# Nanobody substitutions against holo-[acyl-carrier-protein] synthase

The target is bacterial holo-[acyl-carrier-protein] synthase: MIFGTGLDIIEIKRIKSSIGRFSGKFEERIFTADEIAYCRARSNPFPHFAGRFAAKEAVMKSLGTGMAEGIRWKDMEVLSLESGKPELKLTGKSKDLADSKNIKHIHISISHDRIYAVAHAIAES

Starting nanobody, numbered sequentially along its chain: QVQLQESGGGLVQPGGSLRLSCAASGDIFRFQDVGWYRQAPGHQRELVAVKISEFLSFYTESVKGRFTISRDNARKMVYLQMNSLKPEDTAVYYCNAETYDAESDDVVTEEYWGQGTQVTVSS

Backbone model:
Amino acid sequence: MIFGTGLDIIEIKRIKSSIGRFSGKFEERIFTADEIAYCRARSNPFPHFAGRFAAKEAVMKSLGTGMAEGIRWKDMEVLSLESGKPELKLTGKSKDLADSKNIKHIHISISHDRIYAVAHAIAES
Amino acid sequence: QVQLQESGGGLVQPGGSLRLSCAASGDIFRFQDVGWYRQAPGHQRELVAVKISEFLSFYTESVKGRFTISRDNARKMVYLQMNSLKPEDTAVYYCNAETYDAESDDVVTEEYWGQGTQVTVSS
Repeated sequence: MIFGTGLDIIEIKRIKSSIGRFSGKFEERIFTADEIAYCRARSNPFPHFAGRFAAKEAVMKSLGTGMAEGIRWKDMEVLSLESGKPELKLTGKSKDLADSKNIKHIHISISHDRIYAVAHAIAES
Repeated sequence: QVQLQESGGGLVQPGGSLRLSCAASGDIFRFQDVGWYRQAPGHQRELVAVKISEFLSFYTESVKGRFTISRDNARKMVYLQMNSLKPEDTAVYYCNAETYDAESDDVVTEEYWGQGTQVTVSS
């Protein structure tokens, strides 16, 4: 059963600006160490940072405003499968909160072009 | 034409509170980032707070836990709630709004600043 859905679109250069503007504190607050390492290994890391940011925004929208306030940014991790398909891993207190609402899985999809990153999330109960 | 106007500054005792308001005119609803900066005499203007999204705000370390940025799009307002004020918070506070043009090669396409409002925390 679908608990909720969320969609987010963001300009990649906005994420690039935030990363530079806050001297790495933006990255470290939003992304796990593994996500940072993955993105930084790309020839252009900013579309990948933007995609992961958009995915996390979409996840929080899919859960709704009240529940989203209990979700920590770094409890959400976007994993890249061998196929290149992104998957969301939820951990910590954010996982416990999702379990308490009988959310069994959160599906994500991410895409980007030169200018935009977009992500969609479906919270499945 | 977009204009930003701050208000709510003034003189306050240490430990006191102030709420700064920033009224926007024109097509401000296009702004993706809204924020507050401050500048004390002889110092560079520094970031105080920025609201990135519905779920994300950033604060400089010295104000974290004491200041709260908020945004009311319906009223075209940006706020800064300032609690537990200290003498080192004394500065002119500026409202800032930024937007990004998807078709531009530059990072920030349009940037707007208010005229500033003085906050003085007497020691």

All structures and binding outcomes here are computational predictions, and none has been measured.

## CDR2 and its neighboring loops

The first mutant is F58K/Y100N. Binder F58, in CDR2, lies against target F22, K25, F26 and R29, while Y100, in CDR3, touches target E11, K13 and R14. Predicted affinity is far lower, and no reliable complex emerges. Losing both aromatic rings probably removes too much packing surface. The starting design remains the current lead.

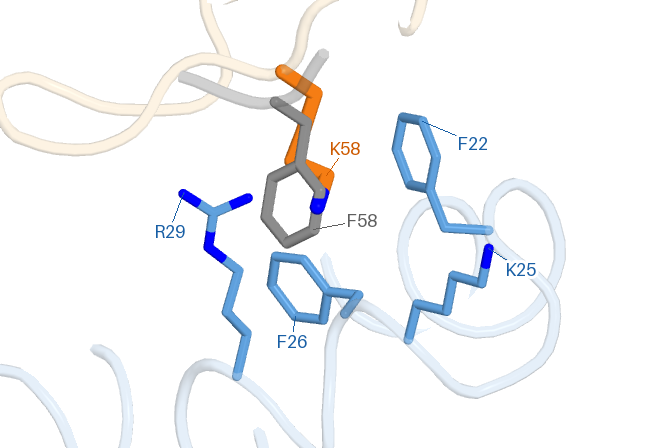
F58K beside target F22, K25, F26 and R29, with the old side chain gray, the new one orange and target residues blue. Throughout, dashed lines are the polar contacts of just the one model drawn; a bond that most other predictions lack is treated as absent in the text.

Next comes I52L/S57T/E98R/V107I. Binder I52 and S57 make backbone hydrogen bonds with target R14 and R29, respectively. E98 forms a salt bridge with target R21, and V107 grazes target K13. The mutant is superior by the score and becomes the current lead. Both backbone bonds persist, L52 reaches target F22 and F26, and binder E54 and F55 gain hydrogen bonds to target T65 and W73. These additions may outweigh placing R98 near the likewise positive target R21, though no substitution is tested alone.

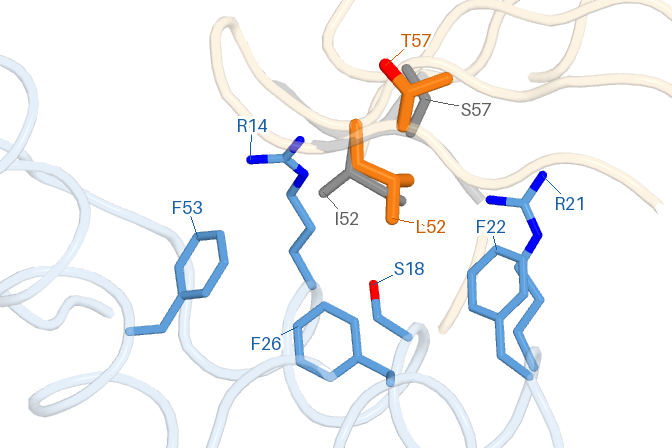
I52L and S57T with target R14, R21, F22 and F26.

In F55S/F58L/D101T/S104F, binder F55 starts against target M60, K61 and A68, and F58 against the target's F22/F26 patch. D101 has a backbone hydrogen bond with target K13, which S104 skims. The result is far inferior by the score. S55 hydrogen-bonds to target E57 but leaves K61 and A68, while L58 loses target K25 and T101 has no stable contact. New polar contacts apparently cannot make up for these losses.

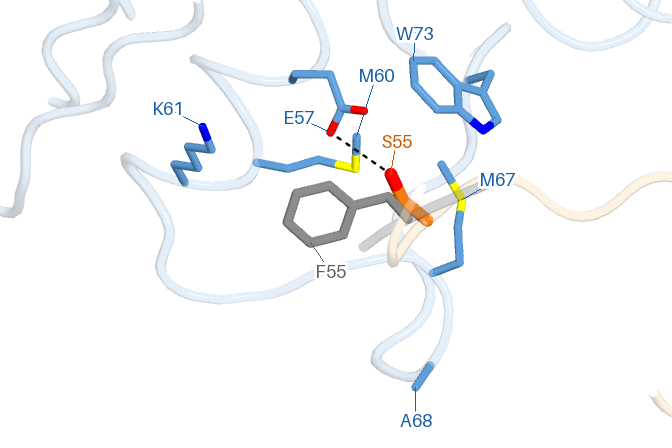
F55S with target E57, M60, K61 and A68.

F55K/I107Q replaces the same ring beside target M60, along with a residue at the edge of target K13. Predicted affinity is much lower, and the binder cannot be placed reliably. Lysine may be poorly suited to a largely nonpolar site bordered by target K61.

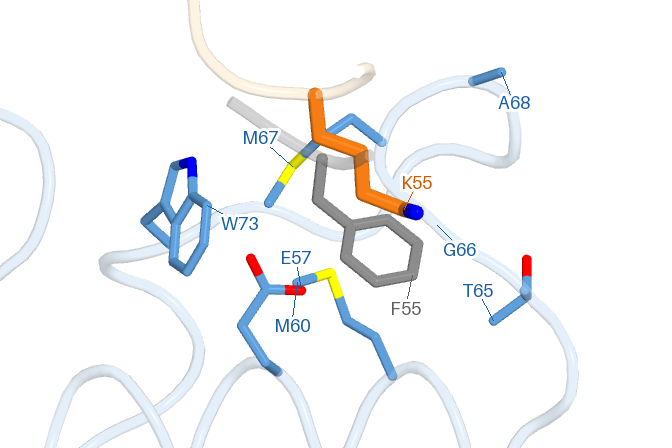
F55K with target E57, M60, A68 and W73.

Q32Y/F55L combines another substitution of that ring with one in CDR1, where Q32 hydrogen-bonds to target E11 and R14. This mutant is inferior by the score. Y32 touches both residues without those bonds, and L55 retains only target M60. Hydrophobicity alone may be insufficient at binder position 55, although the CDR1 change could also contribute.

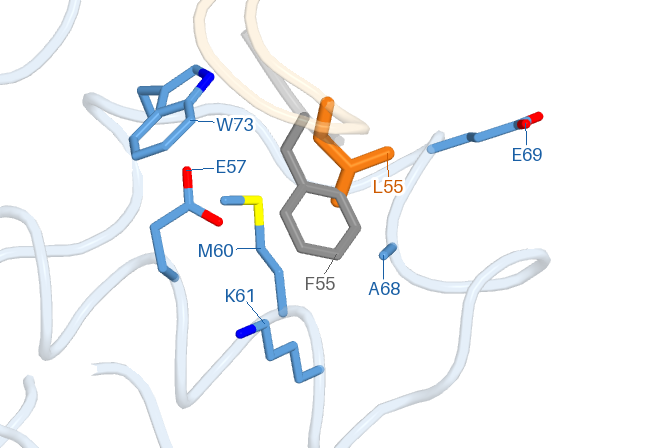
F55L with target M60, K61, A68 and W73.

## Around the target's F53/W73 pocket and R14

S53T/L56V/S104A alters binder S53, which hydrogen-bonds to target E57, and L56, which nestles among target F26, R29, I30, F53 and W73. S104 only brushes target K13. Predicted affinity is far lower than for the current lead. T53 keeps its bond and adds packing, but V56 no longer reaches target F26 or R29. An underfilled pocket is the likeliest explanation.

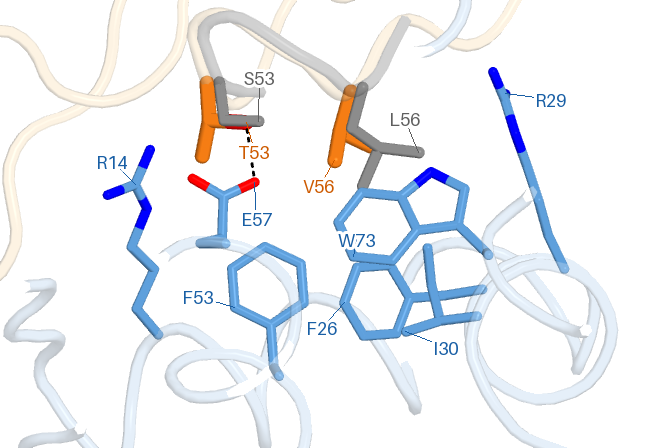
L56V and S53T with target F26, R29, I30, F53, E57 and W73.

D33T/L56F/S104R changes the pocket leucine and peripheral S104 again, together with D33, which forms salt bridges with target R14 and R21. By the score it is far inferior, and its placement is uncertain. Lost charge pairing, a bulkier pocket residue or both may be responsible.

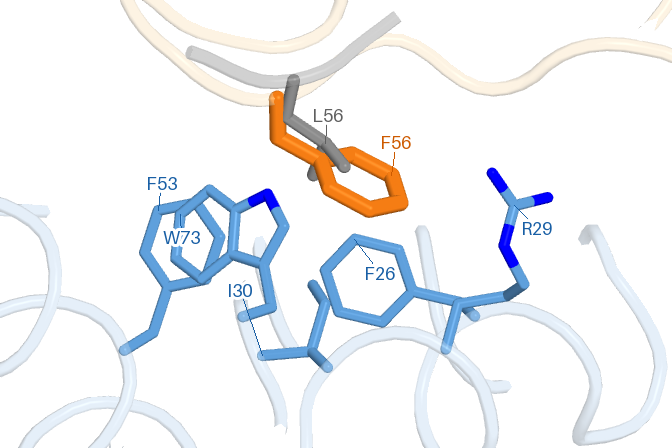
L56F with target F26, R29, I30, F53 and W73.

In Q32E/S53L/R98F, the outgoing Q32 bonds to target E11 and R14, S53 bonds to target E57, and R98 rests against target R21. Predicted affinity is much lower, with no dependable geometry to inspect. Plausibly, E32 repels target E11, while L53 leaves target E57 without its hydrogen-bond partner.

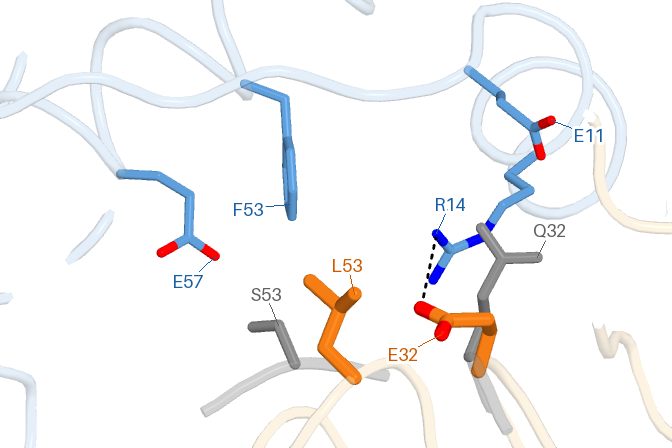
S53L and Q32E with target E11, R14, F53 and E57.

Q32S/E54R/D105G also replaces the glutamine beside target E11 and R14. Binder E54 hydrogen-bonds to target T65, and D105 makes only glancing contact with target K13. Predicted affinity is higher, and all three substitutions enter the current lead. S32 keeps the backbone bond with target R14, G105 gains one with target R114, and R54 makes little contact. Binder D106 gains a salt bridge with target K13, and Y100 and I107 settle against target E11, although Y37 loses its bond to target R21. Glycine's flexibility may help CDR3 sit better, but its contribution is not isolated.

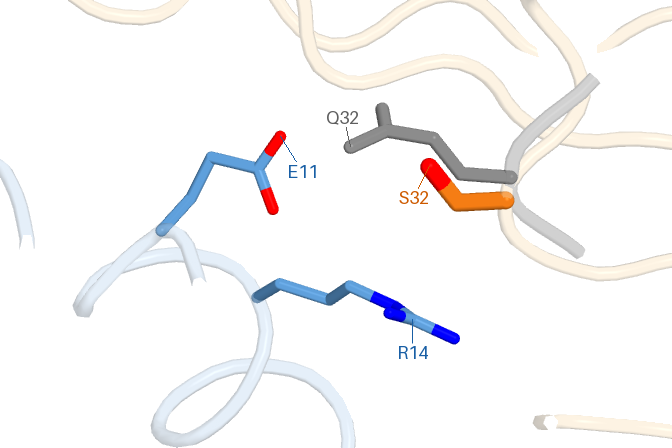
Q32S with target E11 and R14.

## The target helix from K13 to F22

D33Y/V50D/S53E/Y100R involves all three binder loops. D33 pairs with target R14 and R21, V50 touches target F22, S53 bonds to target E57, and Y100 contacts target E11, R14 and S17. The mutant is far inferior by the score and yields no trustworthy complex. Likely costs include the lost salt bridges and new acids beside target F22 and E57.

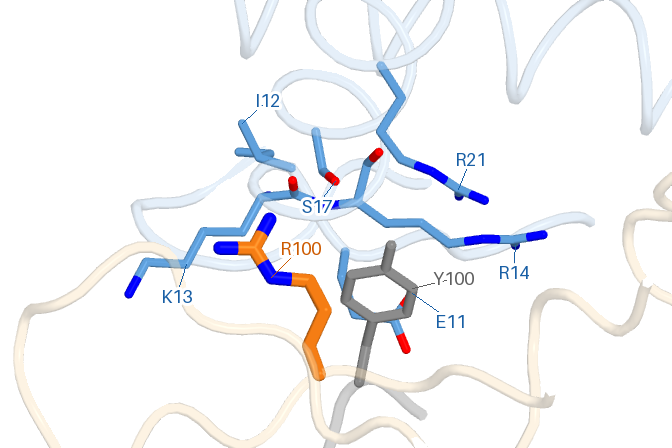
Y100R laid onto the earlier design's pose, with target E11, K13, R14 and S17.

L52P/T57W/D106W replaces two residues with backbone bonds to target R14 and R29, plus the aspartate paired with target K13. Predicted affinity is far lower, and the binding mode is unresolved. Proline may distort the CDR2 backbone, and two tryptophans may be hard to accommodate.

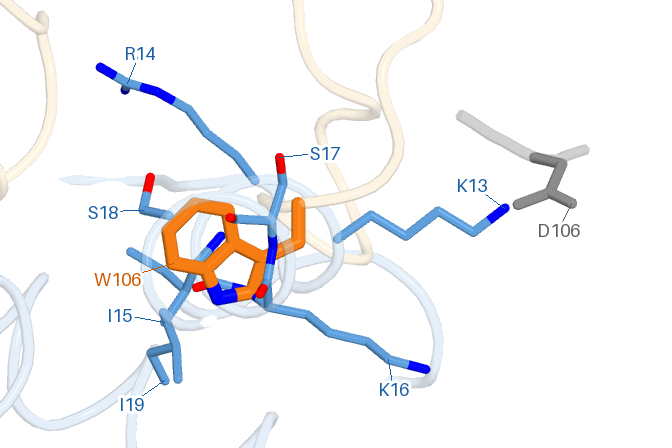
D106W laid onto the earlier design's pose, with target K13, R14, K16 and S17.

S32F/V50F enlarges two small residues that touch target R14 and F22, respectively. The pair is far inferior to the current lead by the score. No reliable arrangement is found, so crowding against the helix is only a possible explanation.

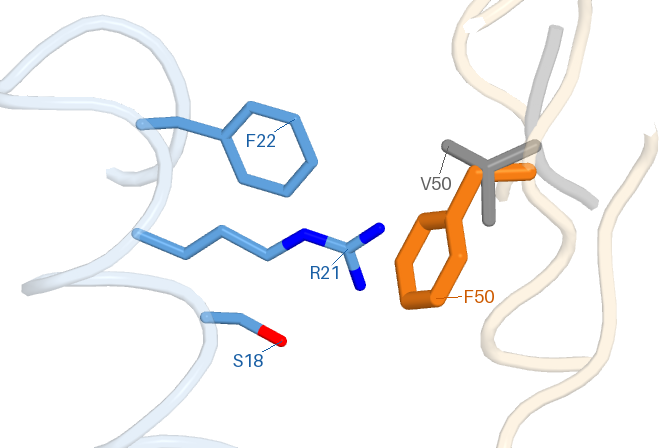
V50F with target S18, R21 and F22.

## The CDR2 tip and the CDR3 edge

F55Y/L56F adds a hydroxyl to the ring beside target M60 and A68, and replaces the leucine in the target's F53/W73 pocket. Predicted affinity is much lower. Y55 loses target A68 and the backbone bond with target W73. F56 keeps all of leucine's partners, but binder F58 loses target F26, suggesting that extra bulk displaces the loop.

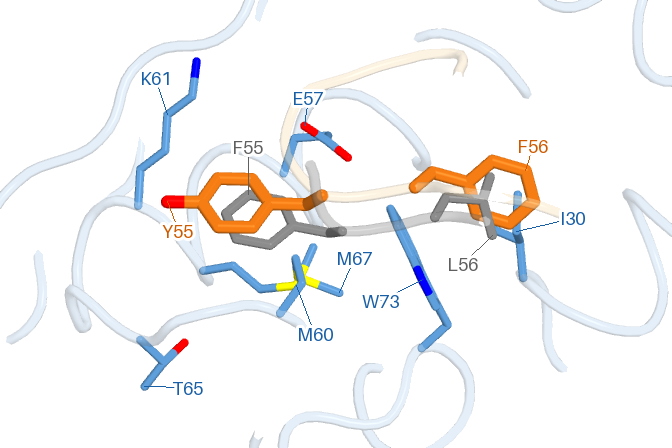
F55Y and L56F with target I30, E57, M60, K61 and W73.

In S53T/T109E, the serine starts hydrogen-bonded to target E57, and T109 has no consistent partner. The mutant is superior by the score and becomes the current lead. T53 preserves the bond while fitting against target F53 and E57. E109 hydrogen-bonds to target S17 as binder R98 releases it, and the salt bridge from D106 to target K13 disappears. Either substitution may supply the gain, which suggests that S53T is not the main liability in S53T/L56V/S104A.

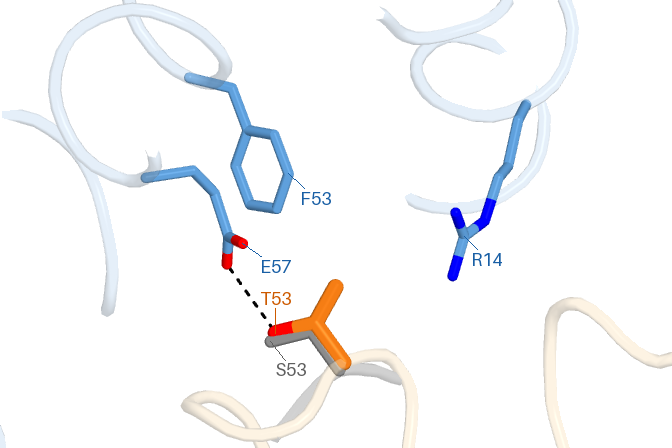
S53T with target R14, F53 and E57.

D33Y/F55L/F58I/I107R replaces the aspartate bridging target R14 and R21, the rings beside target M60 and F22, and an isoleucine touching target E11, K13, I115 and Y116. Predicted affinity is far lower, without a credible docked structure. Disturbing charge pairing and several packing sites together probably leaves too little support.

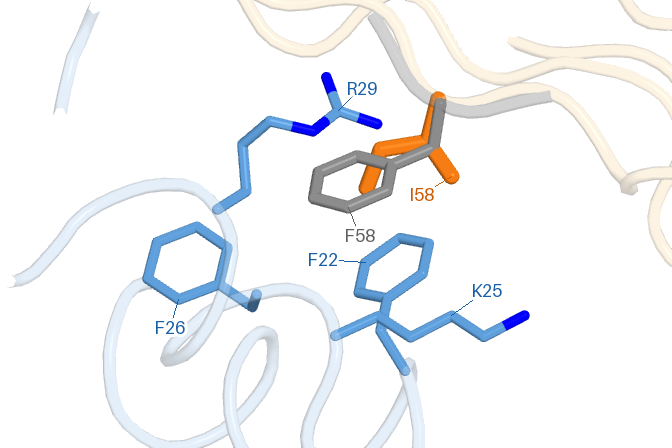
F58I laid onto the earlier design's pose, with target F22, K25, F26 and R29.

In R54S/L56A/G105D/E109Q, binder R54 initially lies against target K61, L56 fills its pocket, and G105 and E109 bond to target R114 and S17, respectively. This mutant is far inferior by the score. A56 reaches only target F53 and W73, S54 has no lasting contact, and D105 loses the backbone bond, while Q109 still bonds to target S17. As with valine, poor pocket filling is a likely contributor.

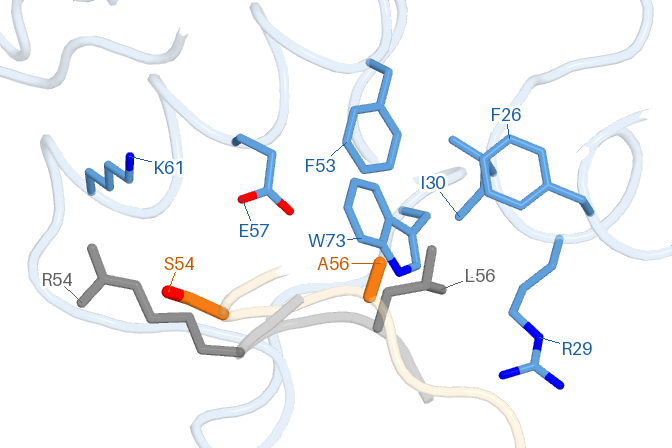
L56A and R54S with target F26, I30, F53, K61 and W73.

## The whole interface

The best design carries Q32S/I52L/S53T/E54R/S57T/E98R/D105G/V107I/T109E. It is far superior to the start by the score, and its interface is predicted with confidence.

Final sequence: QVQLQESGGGLVQPGGSLRLSCAASGDIFRFSDVGWYRQAPGHQRELVAVKLTRFLTFYTESVKGRFTISRDNARKMVYLQMNSLKPEDTAVYYCNARTYDAESGDIVEEEYWGQGTQVTVSS

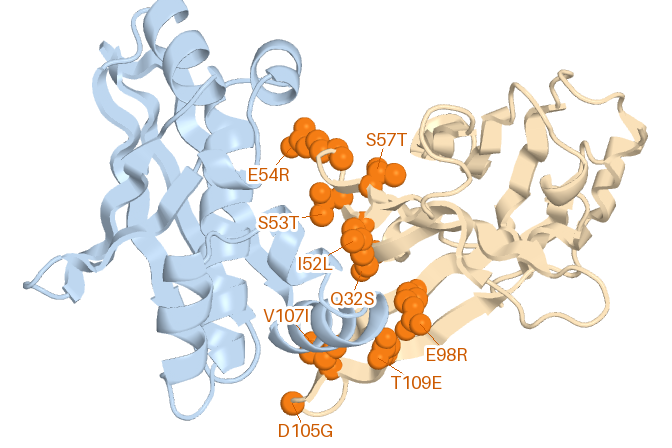
The final complex, with the target pale blue, the binder pale orange and side chains that differ from the start as orange spheres.

The predictions favor a closely fitted hydrophobic CDR2. Binder F55 covers target M60, K61 and A68, L56 fills the target's F53/W73 pocket, and L52 and F58 meet target F22 and F26, with compact V50 alongside. Every mutant altering binder F55, L56 or F58 has lower predicted affinity, although each also carries other substitutions.

Around this core, the predictions favor an acid at binder position 33 for target R14 and R21, and a small hydroxyl side chain at 53 for target E57. The best design also has a small residue at 32, an aromatic at 100, glycine at 105, an aliphatic side chain at 107 and a hydrogen-bond acceptor at 109. Like-charge neighbors are tolerated at binder positions 54 and 98. The predictions argue against shrinking or enlarging binder L56, putting charges on the hydrophobic patches, or trading the aromatic anchors for polar contacts.